The target was a phage protein from Gualtarvirus, or possibly one domain of it, and the binder was a nanobody of 114 residues. Both chains are numbered sequentially.

Target sequence: MYAYAVVYKDKDGYVEYVKNPDTDSYMLYDNNQTAQKAVSFIKEYYKNLLKPKVITKRRFFKKEIIYERIPDVLRNQYKNILNTITVKKVSIL

Starting nanobody: QVQLVESGGGLVQAEGSLRLSCLVSGDISRPAELGWYRQAPGKQREFVARIILVLGPEYADSVRGRFTISKDNSKKTLYLQMGSLQPEDTAVYYCRLQSGRIYWGQGTQVTVSS

The predicted pose of the binder on its target:
């Protein structure tokens, strides 16, 4: 019997299994299409995290646009999620 | 429409502890990033902590090891447990929710006396 798991690779190349944040249970699906939709959702979430965000926009009569800074370490982690998040077929009993 | 209400701020002595709460109300139809930001007088608003999908909790270096972010989905509440507080932690603390759009709370004042 097989399931379809959502996984990514950590910085060392090891496969990590993704958990559902609402249930704290692994994201396992009984069909590939549903698992692929979950992967696509996570990709959009991370693309949005990487978009510049305005923290401060206007000060006095001067426009001052300041963007949220993402440390390079975190930015690299997010890009790694985007590059490696995928569906893995796994055997279950 | 989403609304965020912070509470739990106040005056505390250095090395003290404080727990902030953020009640989330409204319709959230997709996963959201929930987090805490702060703004000290004369400074830019800065990241403190957040919970993101897949990677979980993230912290600014200045608070790592001292602050703990958590959430209770049944109560729709985000928490920030602040320990070992220092005067430089004095700021207005804001709850933020990002789900396509960014929502902010009104903020809660935290003042740490020496």
């Amino acid at each position: 019997m097989y399931a379809y798991a959502v996984v990514y690779k950590d910085k060392d190349g090891y496969v990590e299994y993704v958990k559902n944040p609402d249930t704290d249970s692994y994201m396992l699906y009984d069909n590939n299409q549903t698992a692929q939709k979950a992967v696509s959702f996570i990709k959009e979430y991370y693309k949005n995290l990487l978009k510049p965000k305005v923290i401060t926009k206007r000060r006095f009569f001067k426009k001052e646009i300041i963007y949220e800074r993402i440390p390079d370490v975190l930015r690299n982690q997010y890009k790694n999620i985007l590059n490696t998040i995928t569906v893995k077929k796994v055997s279950i009993l | 429409q989403v609304q965020l209400v912070e509470s739990g701020g106040g005056l505390v002595q250095a090395e003290g502890s404080l727990r902030l709460s953020c009640l989330v109300s409204g319709d959230i139809s997709r996963p959201a990033e929930l987090g805490w930001y702060r703004q000290a007088p004369g400074k830019q608003r800065e990241f403190v902590a957040r919970i993101i999908l897949v990677l979980g909790p993230e912290y600014a270096d200045s608070v790592r090891g001292r602050f703990t972010i958590s959430k209770d989905n049944s109560k729709k509440t985000l928490y920030l447990q602040m320990g070992s507080l220092q005067p430089e932690d004095t700021a207005v603390y804001y709850c933020r929710l990002q789900s396509g759009r960014i929502y902010w709370g009104q903020g809660t004042q935290v003042t740490v006396s020496s």

The site included helical stretches of the target bearing Phe41, Ile42, Tyr45, Tyr46, Tyr78 and Ile81, together with strand residue Tyr8 and a loop running from Val18 to Asp24. The starting nanobody met this largely hydrophobic surface mainly through CDR2. All structures here were modeled, and the effects on binding are estimates that no experiment has tested.

## Candidate 1: Val54Thr

With Val54Thr in CDR2, the nanobody was predicted to bind much more weakly. Valine had rested against target Tyr8, Val18, Ile42 and Tyr46, whereas the variant could not be placed reliably. Threonine has nearly the same shape but exchanges a methyl for a hydroxyl, which is probably costly to bury among these side chains. Valine stayed.

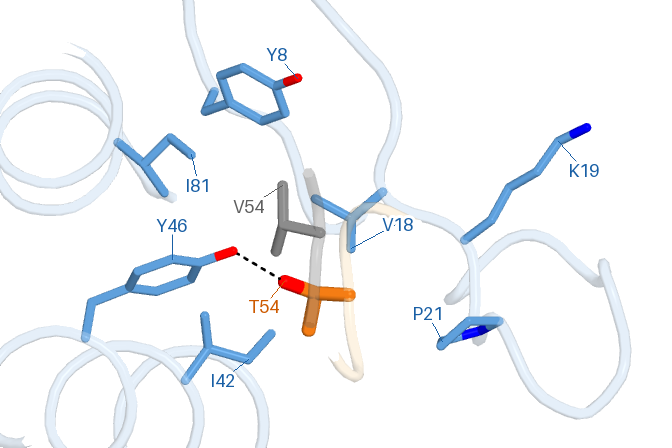
Val54Thr near target Tyr8, Val18, Ile42 and Tyr46, with the old side chain gray, the new one orange and target residues blue. Dashes in these pictures mark polar contacts in a single prediction; the description keeps to bonds found in a majority of the models.

## Candidate 2: Ala32Leu

The CDR1 replacement Ala32Leu was predicted to be helpful, and it became the running best. Alanine had only grazed target Tyr45, but leucine reached Phe41, Ile42 and Tyr45, plausibly filling unused hydrophobic space. The pose also shifted. Binder Pro31 moved from target Phe41 to Pro21 and Asp22, binder Glu33 gained a hydrogen bond to target Tyr45, and binder Ile52 left target Leu49 and Tyr78.

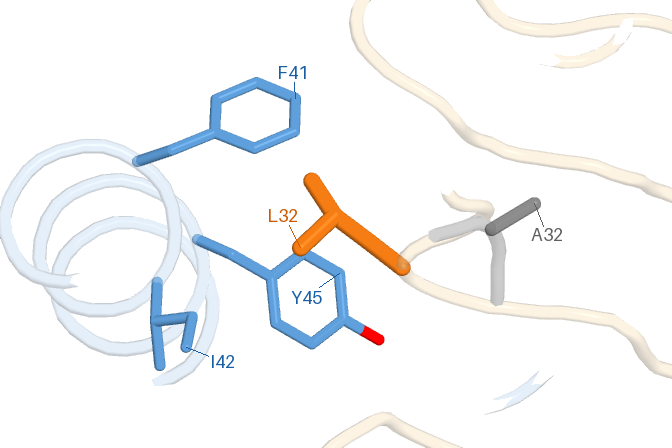
Ala32Leu with target Phe41, Ile42 and Tyr45, the old binder laid onto the new pose.

## Candidate 3: Leu55Ile

Leu55Ile in CDR2 gave a candidate predicted to bind more weakly than the running best. Both isomers lay against target Tyr46, Gln77, Tyr78 and Ile81, but the backbone hydrogen bond to Tyr46 disappeared. Isoleucine branches closer to the main chain and may have strained the loop. Leucine was kept.

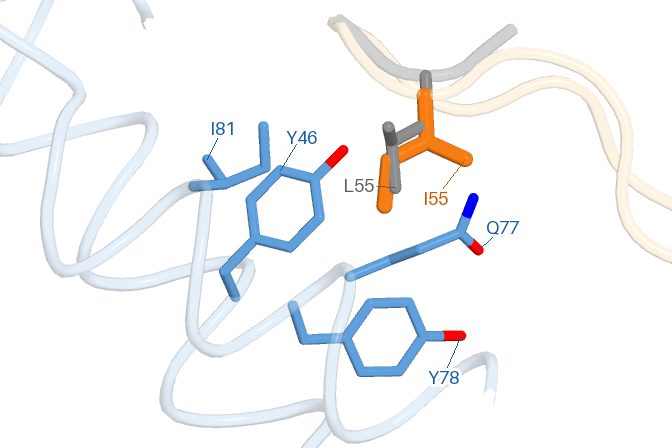
Leu55Ile with target Tyr46, Gln77, Tyr78 and Ile81.

## Candidate 4: Arg30Phe and Gly100Ser

Together, Arg30Phe in CDR1 and Gly100Ser in CDR3 were predicted to tighten binding, and both were carried forward. Arginine had skimmed target Asn20, Asp22, Tyr29 and Phe41, while phenylalanine settled against the nonpolar Met27, Ala38, Phe41 and Ile42. Glycine had brushed target Phe41, and serine made no lasting contact. Binder Val54 lost touch with target Tyr46. The new aromatic packing was a plausible source of the gain, though neither replacement was tried alone.

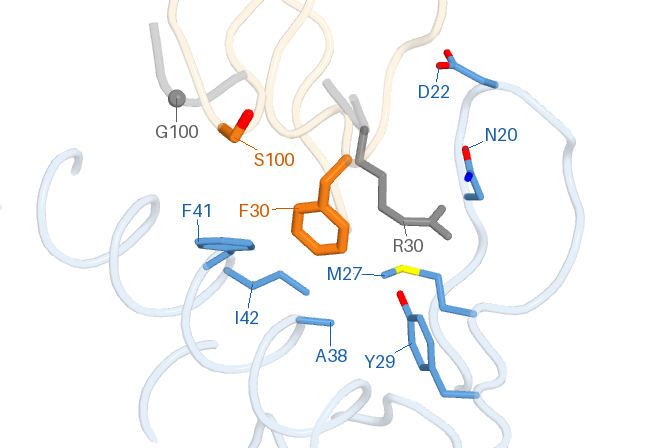
Arg30Phe and Gly100Ser with target residues including Met27, Ala38, Phe41 and Ile42.

## Candidate 5: Ile52Tyr

Ile52Tyr in CDR2 was predicted to be very harmful and was dropped. Isoleucine had fitted against target Tyr45 and Tyr46, and with tyrosine no dependable pose emerged. A long, rigid ring may have found too little room beside these aromatic neighbors.

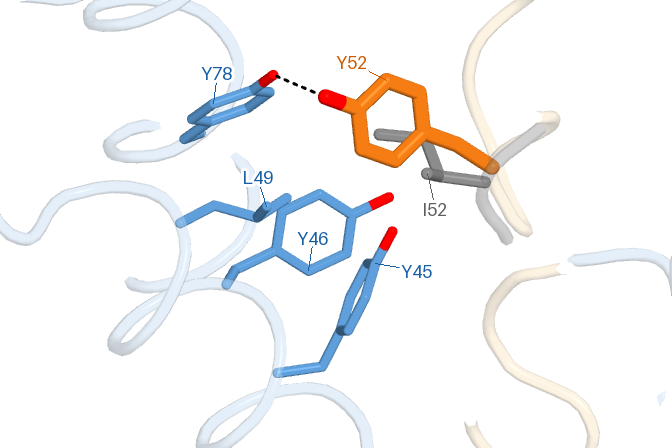
Ile52Tyr near target Tyr45, Tyr46, Leu49 and Tyr78.

## Candidate 6: Glu33Asp and Ile52Val

Shortening both side chains, with Glu33Asp in CDR1 and Ile52Val in CDR2, was predicted to weaken binding, so neither was kept. Aspartate preserved the hydrogen bond and packing with target Tyr45, while valine reached Tyr45 but no longer Tyr46. Binder Val54 regained target Tyr46, but binder Leu32 lost target Phe41 and Ile42, and framework Asn73 lost a hydrogen bond to the target's Asp22 backbone. The hydrophobic center appeared to loosen, although either replacement could have been responsible.

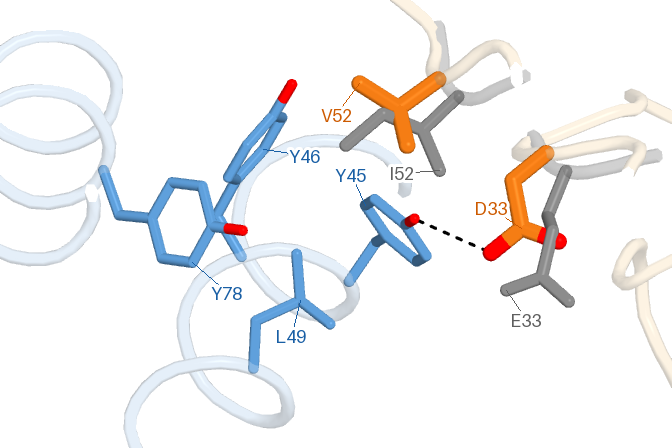
Glu33Asp and Ile52Val with target Tyr45, Tyr46, Leu49 and Tyr78.

## Candidate 7: Pro31Ala and Leu55Lys

The pairing of Pro31Ala in CDR1 with Leu55Lys in CDR2 was predicted to be harmless but no improvement, and the running best stood. Alanine gave up target Pro21 yet stayed against Asp22. Its backbone hydrogen-bonded to target Asn20, as did that of binder Ser29. Lysine retained the backbone bond to target Tyr46 and lay along Leu74 and Tyr78, losing leucine's packing with Tyr46, Gln77 and Ile81. Gains and losses may have balanced.

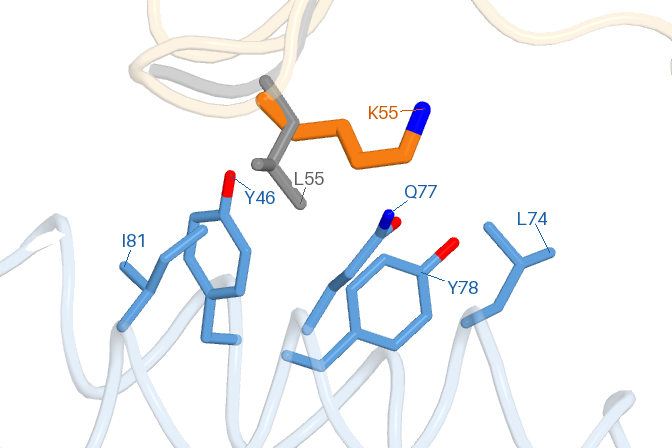
Leu55Lys with target Tyr46, Leu74, Gln77, Tyr78 and Ile81.

## Candidate 8: Leu53Phe

Weaker binding was predicted for Leu53Phe in CDR2, and it was set aside. Like leucine, phenylalanine touched target Val18, Pro21, Met27 and Ile42 and made a backbone hydrogen bond to Tyr46. The extra bulk thus found no new partner, while framework Lys71 lost its salt bridge to target Asp22. The ring may have crowded the target loop.

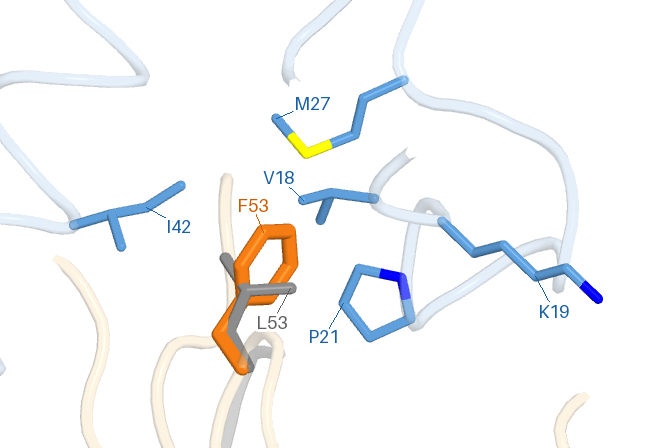
Leu53Phe with target Val18, Pro21, Met27 and Ile42.

## Candidate 9: Leu53Val

The Leu53Val candidate was predicted to bind more tightly and became the running best. Valine relinquished target Val18 and Met27 but held Pro21, Ile42 and the backbone bond to Tyr46. Binder Phe30 moved from target Met27 and Ile42 toward Tyr29, Thr34 and Lys37, and binder Leu55 lost its own backbone bond to target Tyr46. Taken with the phenylalanine result, this suggested that a compact residue at 53 let the neighboring loops seat better.

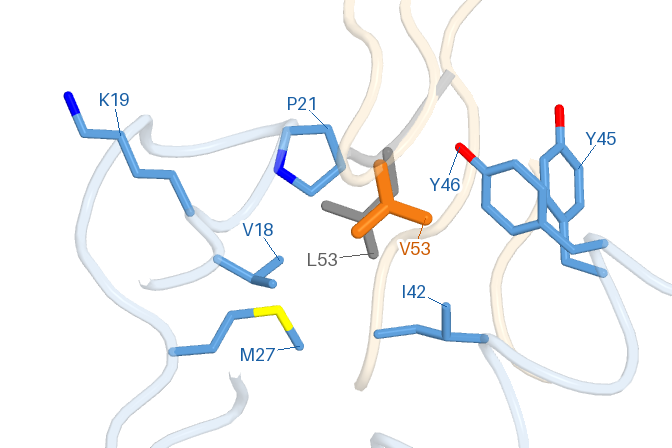
Leu53Val with target Val18, Pro21, Met27, Ile42 and Tyr46.

## Candidate 10: Pro31Arg

Pro31Arg in CDR1 was predicted to be harmful, so proline remained. Arginine formed a salt bridge with target Asp22 and still touched Pro21, but lost Asn20. Binder Leu34 came away from target Pro21 and Asp22, and a hydrogen bond from binder Lys71 switched from the target backbone at Asp22 to that at Pro21. The new charge pair apparently did not repay the disturbed fit.

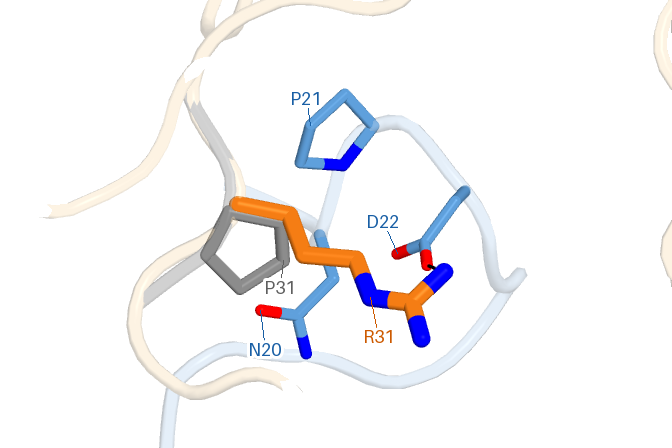
Pro31Arg with target Asn20, Pro21 and Asp22.

## Candidate 11: Ser100Asp

Ser100Asp in CDR3 left predicted binding about the same and was not adopted. In the running best, serine had come to rest against target Phe41, and aspartate did likewise. The added charge found no partner and probably remained exposed to water.

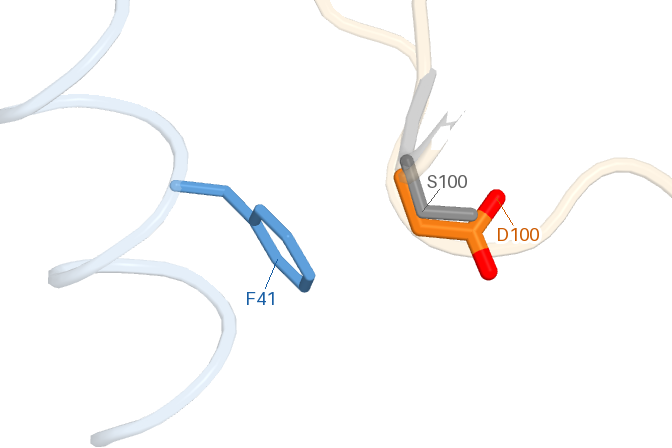
Ser100Asp beside target Phe41.

## Candidate 12: Val54Leu

With Val54Leu in CDR2, the nanobody was predicted to bind more weakly, and valine was retained. Leucine added target Ile42 and Ile85 to valine's partners Tyr8, Val18 and Ile81. However, binder Lys71 exchanged its salt bridge and backbone bond with target Asp22 for a salt bridge with Asp24, and binder Leu34 lost target Pro21. The larger residue may have displaced the nanobody from the target loop. Considering threonine as well, this pocket seemed to suit a side chain both small and nonpolar.

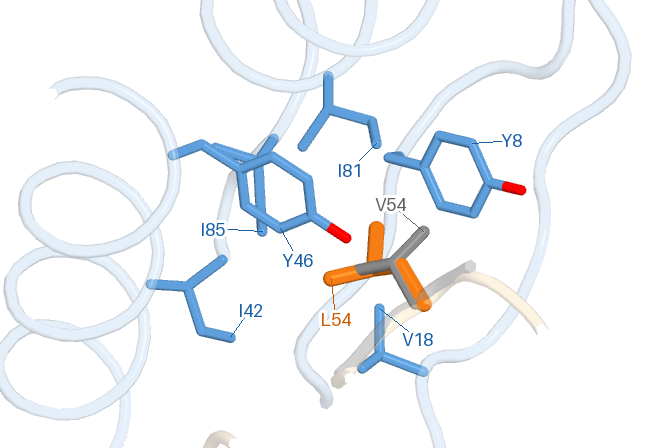
Val54Leu with target Tyr8, Val18, Ile42, Ile81 and Ile85.

## Candidate 13: Phe30Tyr

In CDR1, Phe30Tyr was predicted to be harmless, though it did not displace the running best. Both rings lay against target Tyr29, Thr34, Lys37, Ala38 and Phe41. The hydroxyl gained no hydrogen bond and seemed simply to be accommodated.

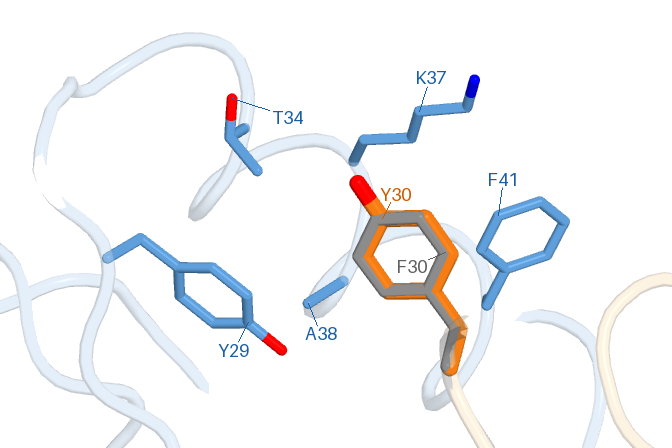
Phe30Tyr with target Tyr29, Thr34, Lys37, Ala38 and Phe41.

## Candidate 14: Arg50Val

The candidate carrying Arg50Val in CDR2 was predicted to bind far more weakly and was discarded. In the starting design, this arginine had formed a salt bridge with target Glu68 and a hydrogen bond with Tyr78, but by now it only brushed Tyr45, Leu49 and Tyr78. Even so, the valine variant had no reliable pose. Such faint contacts did not explain the loss, and a role in supporting the nanobody's own loops was one possibility.

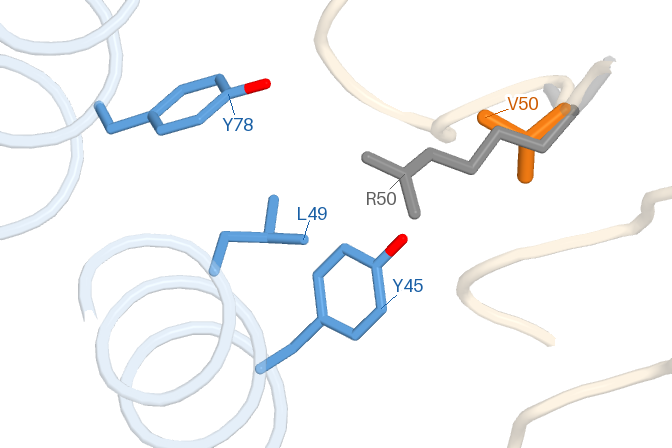
Arg50Val near target Tyr45, Leu49 and Tyr78, the variant laid onto the earlier design's pose.

## Candidate 15: Leu32Pro and Glu33Thr

The adjacent CDR1 replacements Leu32Pro and Glu33Thr were predicted to be strongly harmful together, and neither was kept. Proline abandoned target Phe41, Ile42 and Tyr45 for Asp22. Threonine still touched target Tyr45, but without glutamate's hydrogen bond. Binder Phe30 also lost target Tyr29 and Thr34, and binder Pro31 lost target Pro21. Proline's backbone constraint may have reshaped the loop, but the effects of the replacements could not be separated.

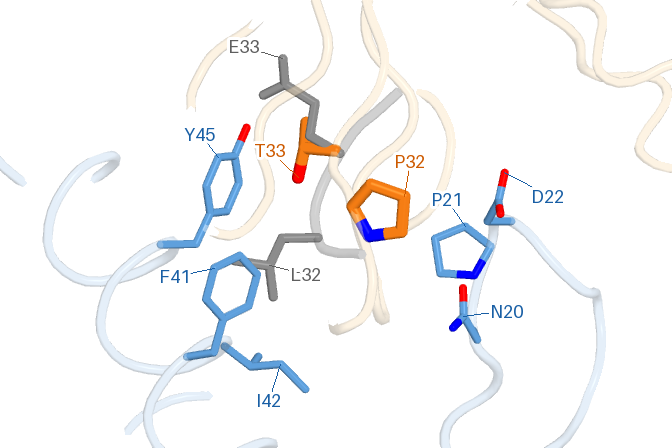
Leu32Pro and Glu33Thr with target Asp22, Phe41, Ile42 and Tyr45.

## Candidate 16: Phe30Trp and Pro31Ala

Combining Phe30Trp and Pro31Ala in CDR1 weakened predicted binding, so the running best was unchanged. Tryptophan kept target Tyr29 and Phe41 and gained Met27, but lost Thr34, Lys37 and Ala38. Alanine traded proline's packing against target Asn20, Pro21 and Asp22 for a backbone hydrogen bond to Asn20. The large indole may have fitted the helix poorly, although alanine's earlier tolerance, in a different combination, did not rule out a cost here.

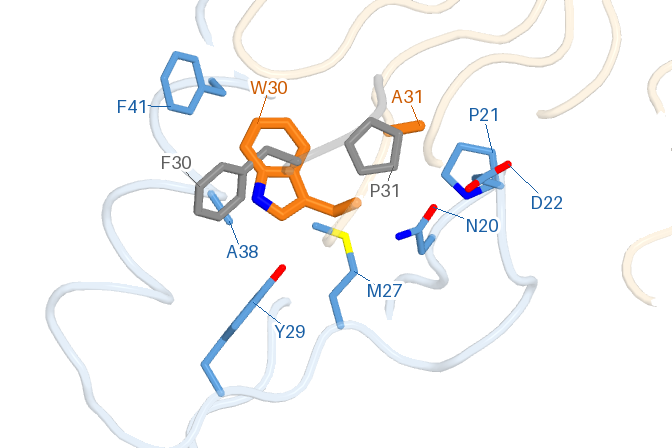
Phe30Trp and Pro31Ala with target residues including Asn20, Pro21, Met27, Tyr29 and Phe41.

## Candidate 17: Phe30Ile

Predicted binding hardly changed with Phe30Ile in CDR1, and phenylalanine stayed. Isoleucine held target Lys37, Ala38 and Phe41 while falling short of Tyr29 and Thr34. A moderately sized hydrophobic group against this helix appeared sufficient, with or without a ring.

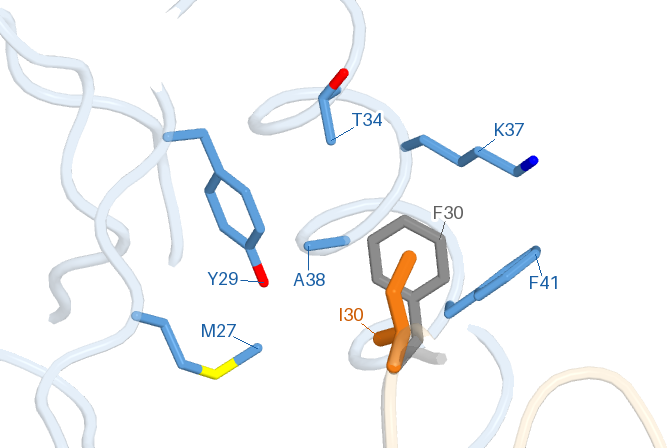
Phe30Ile near target Tyr29, Thr34, Lys37, Ala38 and Phe41.

## Candidate 18: Ser100Trp

Ser100Trp in CDR3 was predicted to be neither helpful nor harmful and was not carried forward. Despite its size, tryptophan touched only target Phe41, as serine had. The similar results for small, acidic and aromatic residues suggested a position at the open rim of the interface.

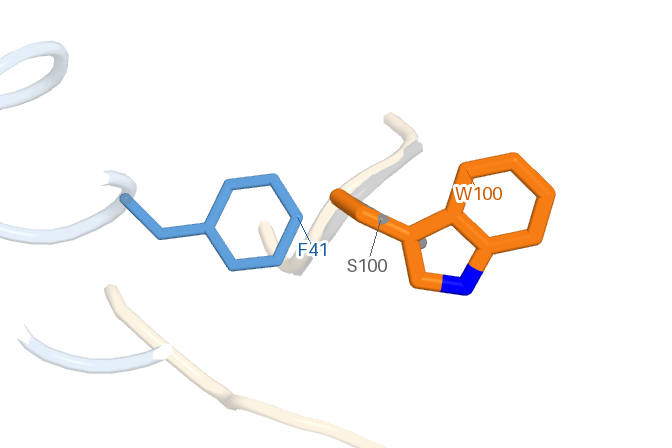
Ser100Trp beside target Phe41.

## The final design

The best design overall was candidate 9, carrying Arg30Phe, Ala32Leu, Leu53Val and Gly100Ser. It was predicted to bind far more tightly than the starting nanobody, and its interface was modeled with confidence.

Final nanobody: QVQLVESGGGLVQAEGSLRLSCLVSGDISFPLELGWYRQAPGKQREFVARIIVVLGPEYADSVRGRFTISKDNSKKTLYLQMGSLQPEDTAVYYCRLQSSRIYWGQGTQVTVSS

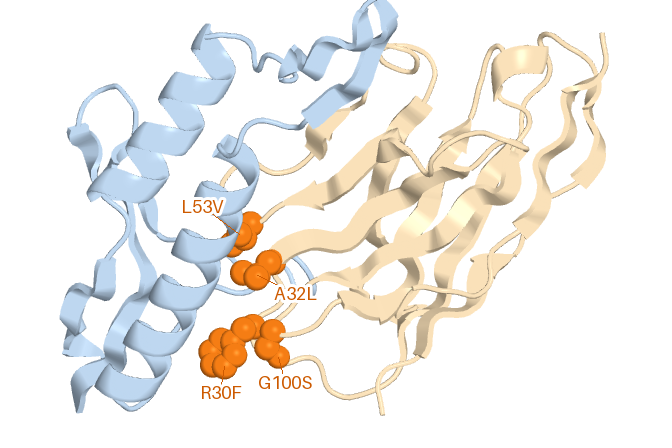
The whole final complex, with the target pale blue, the binder pale orange and side chains that differ from the start as orange spheres.

## What the target wanted from a binder

The predictions favored closely sized hydrophobic side chains in CDR1 and CDR2. Binder position 30 took phenylalanine, tyrosine or isoleucine against target Lys37, Ala38 and Phe41, and binder Leu32 covered target Phe41, Ile42 and Tyr45. In CDR2, Ile52 suited target Tyr45 and Tyr46, a compact Val53 suited Pro21 and Ile42, and Val54 suited the pocket of Tyr8, Val18 and Ile81. Binder Leu55 met target Tyr46, Tyr78 and Ile81, though lysine was tolerated in one combination.

Around this core, the favored model kept hydrogen bonds from binder Glu33 to target Tyr45 and from binder Glu58 to target Tyr78. Binder Pro31, Leu34, Lys71 and Asn73 held the target loop around Asp22, while binder position 100 was permissive.

The predictions argued against added bulk at binder positions 52 to 54, a hydroxyl at 54, isoleucine at 55, arginine at 31, the proline and threonine pair at 32 and 33, and exchanging Arg50 for valine. Additional local contacts were no advantage when the fit against the target loop suffered.